Side-chain substitutions in a minibinder against a Microbulbifer monooxygenase

The target is antibiotic biosynthesis monooxygenase from Microbulbifer, or one domain of it: MVHLFLRGNVKDFNAWYKVFTEFMPKLKQMGATTTSVYREINNHRDVTVIHEFASKEDAIKYVNNPEVQEVRNQAGVLAPPQVWYTEIQ

The starting binder has 93 residues: SAKAFGKTFARLLNAMRWSLASNKQYVKASGNKKISSVHKQMKKQYKKIEKIFKKFAKSGGKGSKKLQKQLKKEMKKLFKLLDKLIKAIANDD

A model of the two together, with the target as the first chain:
Amino acid sequence: MVHLFLRGNVKDFNAWYKVFTEFMPKLKQMGATTTSVYREINNHRDVTVIHEFASKEDAIKYVNNPEVQEVRNQAGVLAPPQVWYTEIQ
Amino acid sequence: SAKAFGKTFARLLNAMRWSLASNKQYVKASGNKKISSVHKQMKKQYKKIEKIFKKFAKSGGKGSKKLQKQLKKEMKKLFKLLDKLIKAIANDD
Repeated sequence: MVHLFLRGNVKDFNAWYKVFTEFMPKLKQMGATTTSVYREINNHRDVTVIHEFASKEDAIKYVNNPEVQEVRNQAGVLAPPQVWYTEIQ
Repeated sequence: SAKAFGKTFARLLNAMRWSLASNKQYVKASGNKKISSVHKQMKKQYKKIEKIFKKFAKSGGKGSKKLQKQLKKEMKKLFKLLDKLIKAIANDD
């Protein structure tokens, strides 16, 4: 089990969140079993998302999926997000 | 049409550029020579495609049938390298 951490800056949180929630069914189809969304208390454009995947390979496929990258651009993500592949201890 | 091809191809090329950038942190942290080698090959292939795409754009789509075929062929190679990168990272333990 892998927890994928993604952190990036968005143009507008509400606009990003709308596109993100519309994409949620496809995200689940790609293997994301849980999803948590956070934003920095003092900067709502600084967003962190945590996804749970069954494997590192599924998480890597999601990160590198061209449709997902296009959705990030559509949603107003300003640059490629920072990515961590983590595991619970 | 050449215009429609160009627009779709530009979006795909940008997605691959973002993929290269999104893997950079893992590649550096892993210290794995196979992973870094594949990532470097992807970067080279991306730059090759970018050069061909600039020629396509400059031609205004004239004689573009050969360039479109070449661009599709080279993009398939880039996707194969991406698959190789994904598998190499997945097996990195």

The site comprises the target's helical stretches from Lys56 to Gln74, a loop from Val77 to Pro81, and a strand from Val83 to Tyr85. The binder meets it with helices 1 and 3. All structures and outcomes here are a computational model's judgments, and none has been measured. Each variant is made from the running best, initially the starting design, and compared with it.

The first variant combines R11E, W18T and A90K. Binder Arg11 forms a salt bridge with target Glu70, Trp18 lies across Gln69, Asn73 and the target loop, and Ala90 touches Glu57. The result is a large predicted loss. No reliable bound arrangement emerges. Losing the broad indole ring and placing like charges together are both plausible causes.

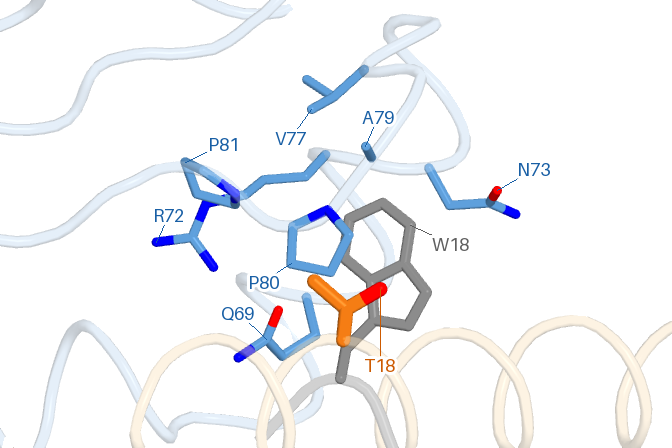
W18T is shown near target Gln69, Asn73 and Pro80, with the old side chain gray, the new one orange and target residues blue. Here and below, any dashes link polar atoms that lie close in one sampled model; the description keeps to bonds found in a majority of the models.

The next pairs R11K, at the same salt bridge, with F79I, whose original ring rests on target Pro66. The pair is predicted to be neutral and is not kept. Lys11 preserves the bridge, while Ile79 has no lasting contact, suggesting that the ring is dispensable here.

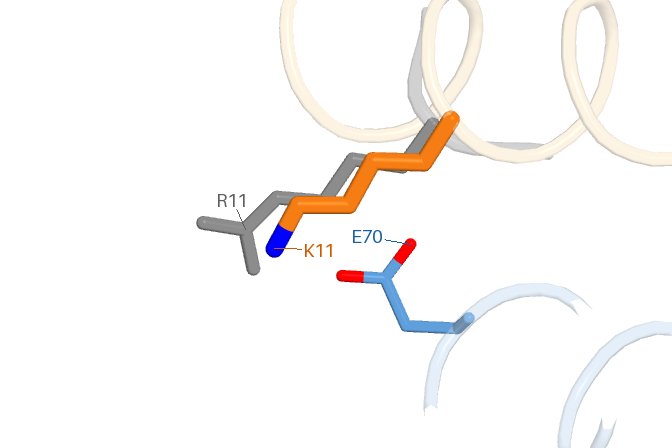
R11K is shown beside target Glu70.

I89M alters a helix 3 residue that touches target Ile60 and hydrogen-bonds through its backbone to Lys56. This variant ranks higher and becomes the running best. Met89 keeps both contacts and adds target Tyr85, probably because its longer, flexible chain can reach the strand.

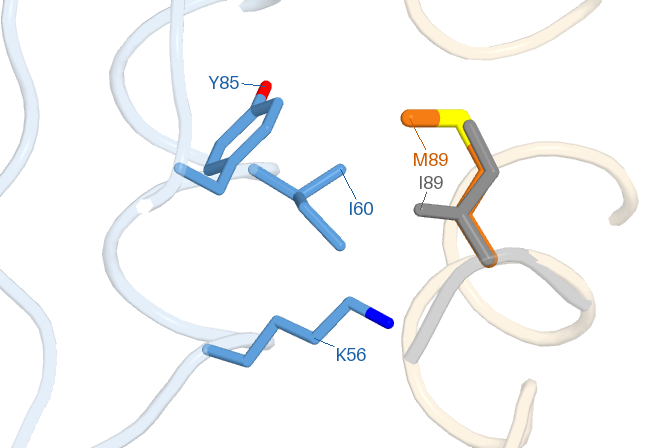
I89M is shown with target Lys56, Ile60 and Tyr85.

A21S, N23Q and L82K come together. Binder Ala21 sits against target Pro80, while Asn23 hydrogen-bonds to target Asn64 and Leu82 leans on it. The variant is expected to be a weaker binder. Ser21 and Lys82 retain their partners, but Gln23 shifts its hydrogen bond to target Tyr85. Losing the bond to Asn64 may matter, though the effects cannot be separated.

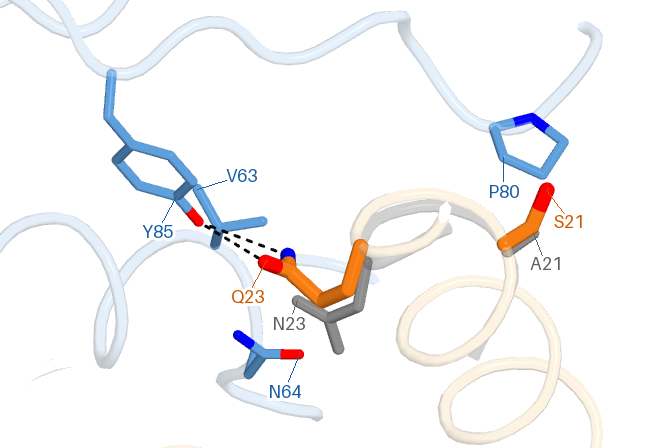
N23Q and A21S are shown with target Asn64, Pro80 and Tyr85.

S19V, N23D and Q25R all fall in helix 1. Ser19 and Asn23 hydrogen-bond to target Asn64, and Gln25 bonds to the backbone of target Val83 and touches Trp84. Together they bring a predicted gain and are carried forward. Val19 lies against Asn64 and Pro66, Asp23 keeps its bond, and Arg25 retains only Trp84. Binder Met16 now meets Pro66, and Ser22 bonds to Gln69, so the helix may be better seated overall.

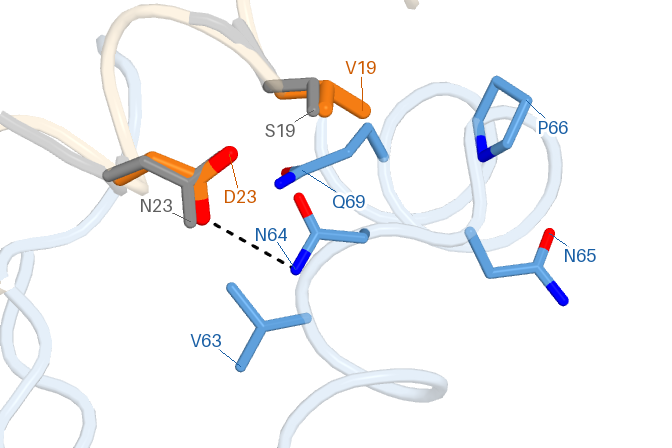
S19V and N23D are shown with target Asn64, Pro66 and Gln69.

R25Q restores glutamine beside target Trp84, while K34E changes a helix 2 residue with no stable target contact. The ranking is essentially unchanged, and the running best stands. Gln25 regains its bond to Val83, which therefore seems to add little.

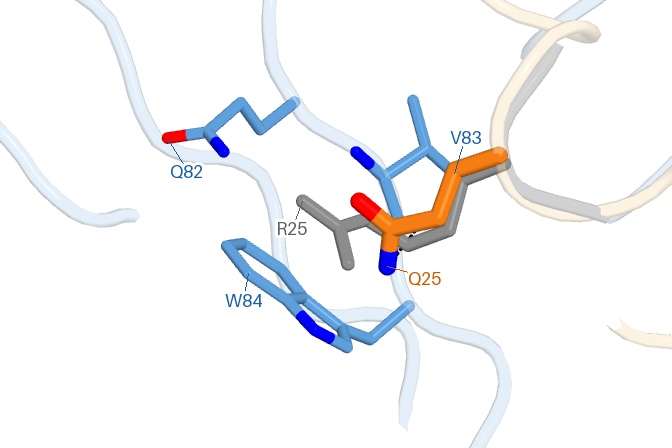
R25Q is shown with target Gln82, Val83 and Trp84.

L12Y, I86L and A90S follow. Binder Leu12 grazes target Pro66, Ile86 contacts Ile60 and Asn64, and Ala90 touches Glu57. By the model, this variant is less likely to bind. Tyr12 finds no steady partner, Ser90 keeps Glu57, and Leu86 loses Ile60, a possible cost in hydrophobic packing.

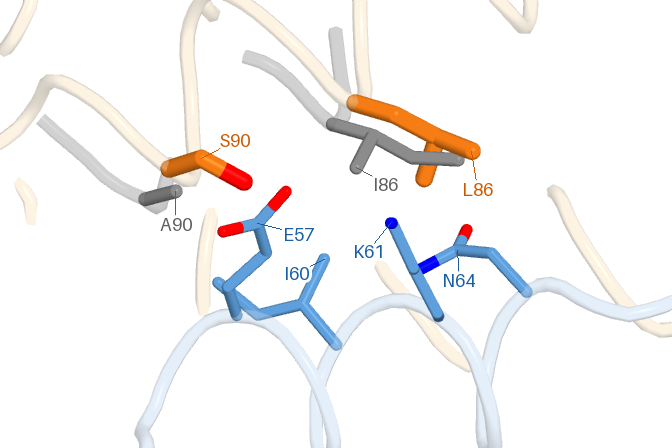
I86L and A90S are shown with target Glu57, Ile60, Lys61 and Asn64.

M89Y replaces the methionine that spans target Ile60 and Tyr85. It is predicted to be strongly deleterious. Tyr89 keeps Ile60 and the backbone bond but loses Tyr85, and binder Tyr26 no longer rests against Lys56. A rigid ring probably cannot follow methionine's path.

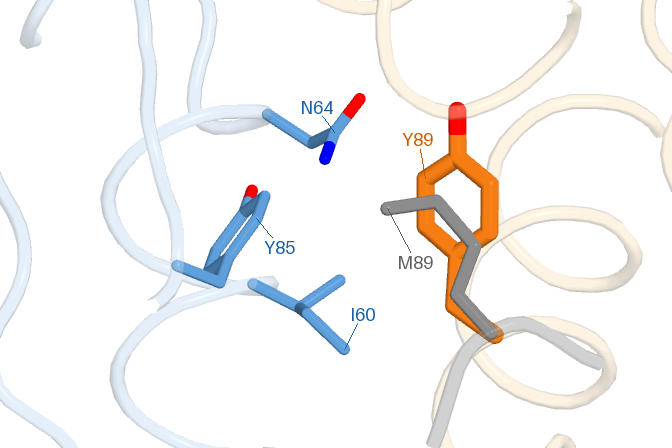
M89Y is shown with target Ile60, Asn64 and Tyr85.

I86L now appears alone, changing the isoleucine that touches target Ile60 and Asn64. It ranks lower. Leu86 again keeps only Asn64, so this substitution could account for the earlier triple's result. The two side chains are isomers, which points to branching as the feature that matters.

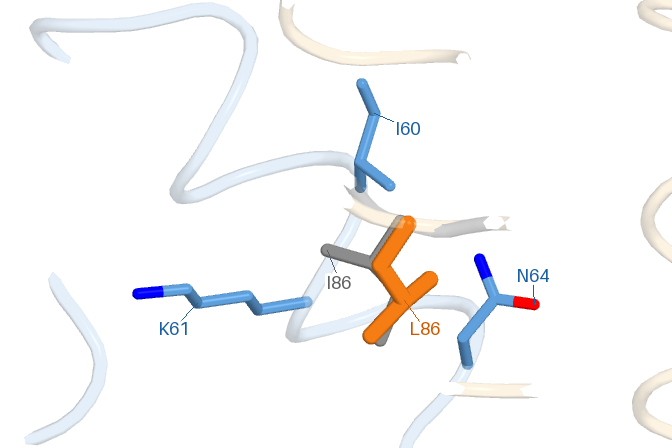
I86L is shown with target Ile60, Lys61 and Asn64.

E50D and F53Y alter helix 2 residues that make no persistent target contact. The model sees no appreciable difference, and neither is retained. The new side chains likewise stay clear of the target.

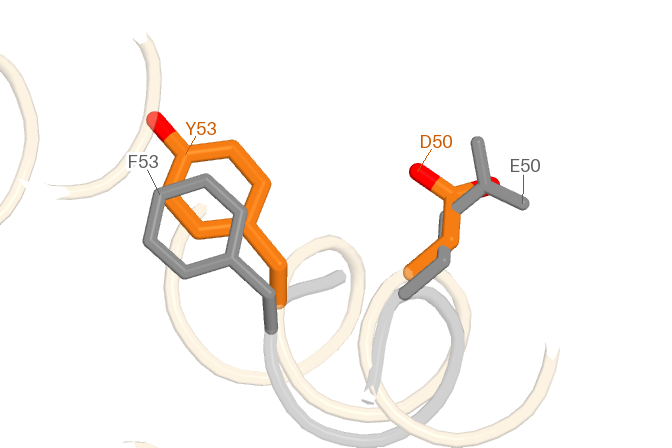
E50D and F53Y are shown, with no target residue near enough to draw.

A15G and L82N change an alanine against target Pro66 and a leucine against Asn64. The variant is expected to be a stronger binder and becomes the running best. Asn82 hydrogen-bonds to both the backbone and side chain of Asn64. Gly15 only brushes the target, but binder Asn14 gains a bond to Glu70, and Trp18 exchanges Leu78 for Arg72 and Pro81. The new polar pairing, a closer approach of helix 1, or both may be responsible.

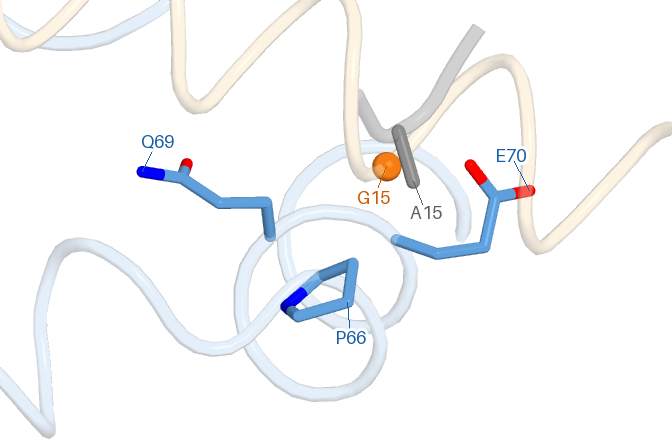
A15G is shown with target Pro66, Gln69 and Glu70.

Next come V19I, D23N and F79L. Binder Val19 touches target Asn64 and Pro66, Asp23 bonds to Asn64, and Phe79 covers Pro66. A predicted loss follows. Ile19 adds Asn65 and Gln69, Asn23 keeps the bond, and Leu79 scarcely reaches Pro66. Crowding at 19 or thinner packing at 79 could outweigh the added contacts.

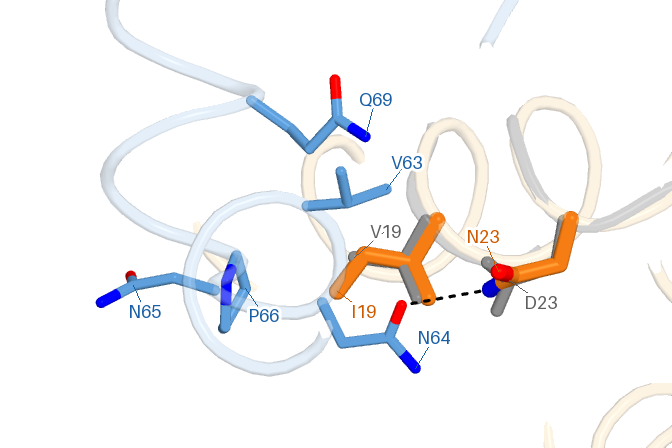
V19I and D23N are shown with target Asn64, Asn65, Pro66 and Gln69.

L85Y enlarges a binder leucine that just reaches target Asn64. The variant ranks far lower. The new ring lies against Asn64, and Asp23 gains a bond to the target's own Tyr85, but binder Arg25 loses Trp84 and Tyr26 loses Lys56. The extra bulk appears to displace the neighboring part of helix 1.

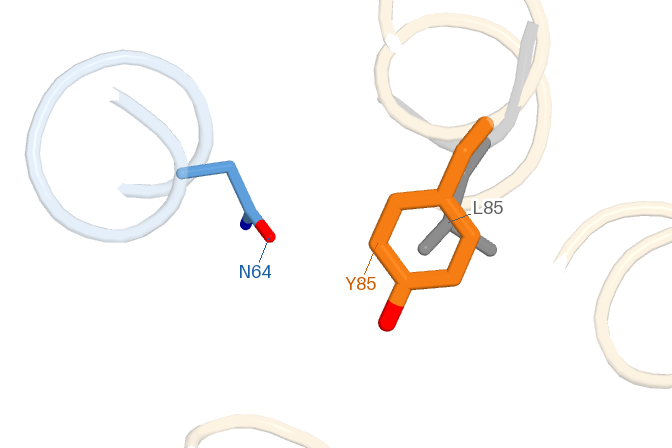
L85Y is shown beside target Asn64.

R11P, D23F and D92L replace, respectively, residues that touch target Glu70, bond to Asn64, and bond through the backbone to Lys56. By the model, binding is much less likely. Pro11 and Leu92 keep their contacts, but Phe23 cannot make the hydrogen bond, and again Arg25 loses Trp84 and Tyr26 loses Lys56. Proline may also distort helix 1.

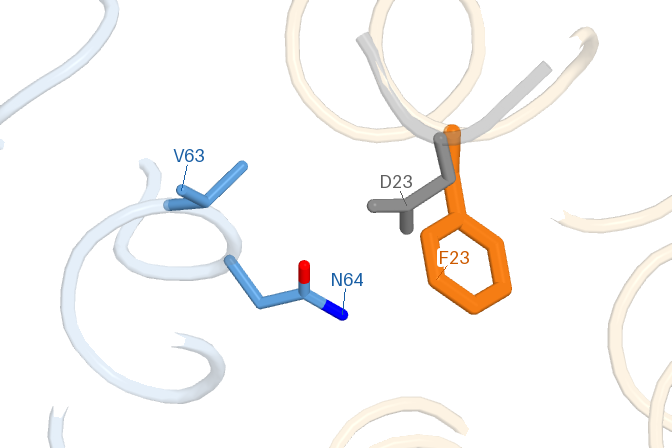
D23F is shown with target Val63 and Asn64.

L12Y and N82Y change a leucine now resting on target Pro66 and the asparagine paired with Asn64. The predicted loss is large. Tyr12 moves to target Glu67, Tyr82 keeps the bond to Asn64's backbone but not its side chain, and binder Ile86 loses Lys61. Either ring may be too large for its position.

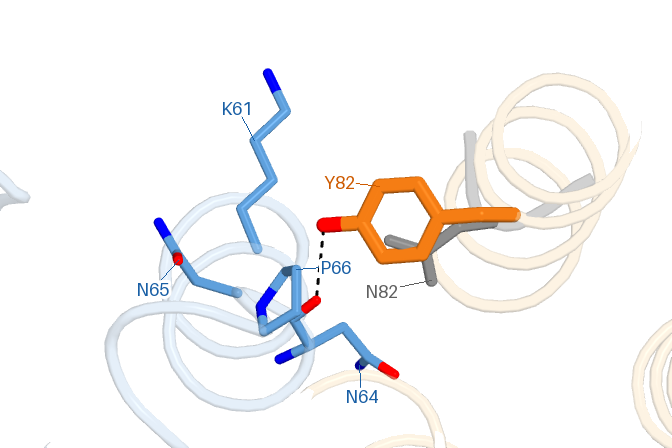
N82Y is shown with target Lys61, Asn64, Asn65 and Pro66.

R25I and A90T alter the residues against target Trp84 and Glu57. They are predicted to be neutral and are not adopted. Both contacts persist, and Ile25 adds target Gln82, while Tyr26 loses its packing against Lys56. Both positions seem tolerant.

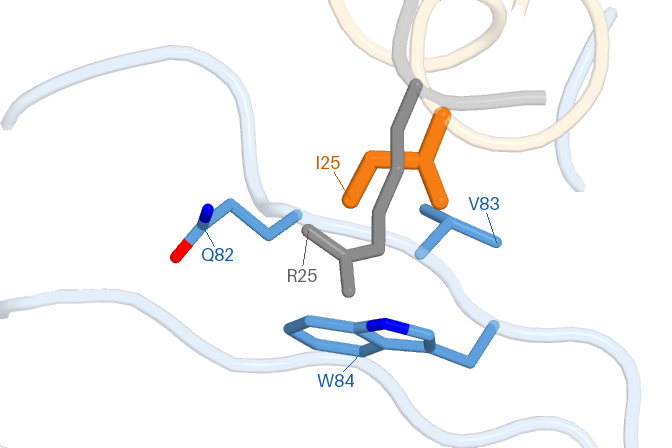
R25I is shown with target Gln82, Val83 and Trp84.

The overall best carries A15G, S19V, N23D, Q25R, L82N and I89M, and ranks far above the start, with a confidently predicted interface: SAKAFGKTFARLLNGMRWVLASDKRYVKASGNKKISSVHKQMKKQYKKIEKIFKKFAKSGGKGSKKLQKQLKKEMKKLFKLNDKLIKAMANDD

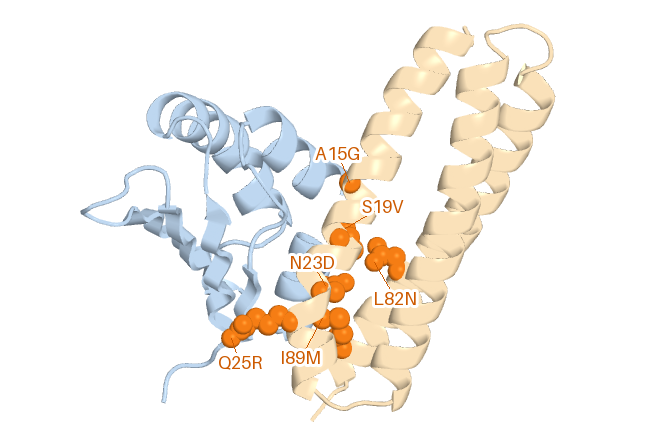
The final complex is shown with the target pale blue, the binder pale orange and the substituted side chains as orange spheres.

The predictions favor a binder that surrounds target Asn64 with compact hydrogen-bonding partners, Asp23 and Asn82, and sets small residues, Gly15 and Val19, near Pro66. These arrive in combinations, so their individual shares are uncertain. The same caution applies to Trp18, whose broad ring covers the target loop. Single substitutions give clearer support to β-branched Ile86 against target Ile60 and flexible Met89 between Ile60 and Tyr85.

The favored designs also keep binder Tyr26 on target Lys56 and a positive side chain at 11 near Glu70, while positions 25 and 90 and the tested helix 2 sites allow some variety. The predictions argue against leucine at 86 and tyrosine at 85 or 89 and, less directly, against aromatic rings at 12, 23 and 82.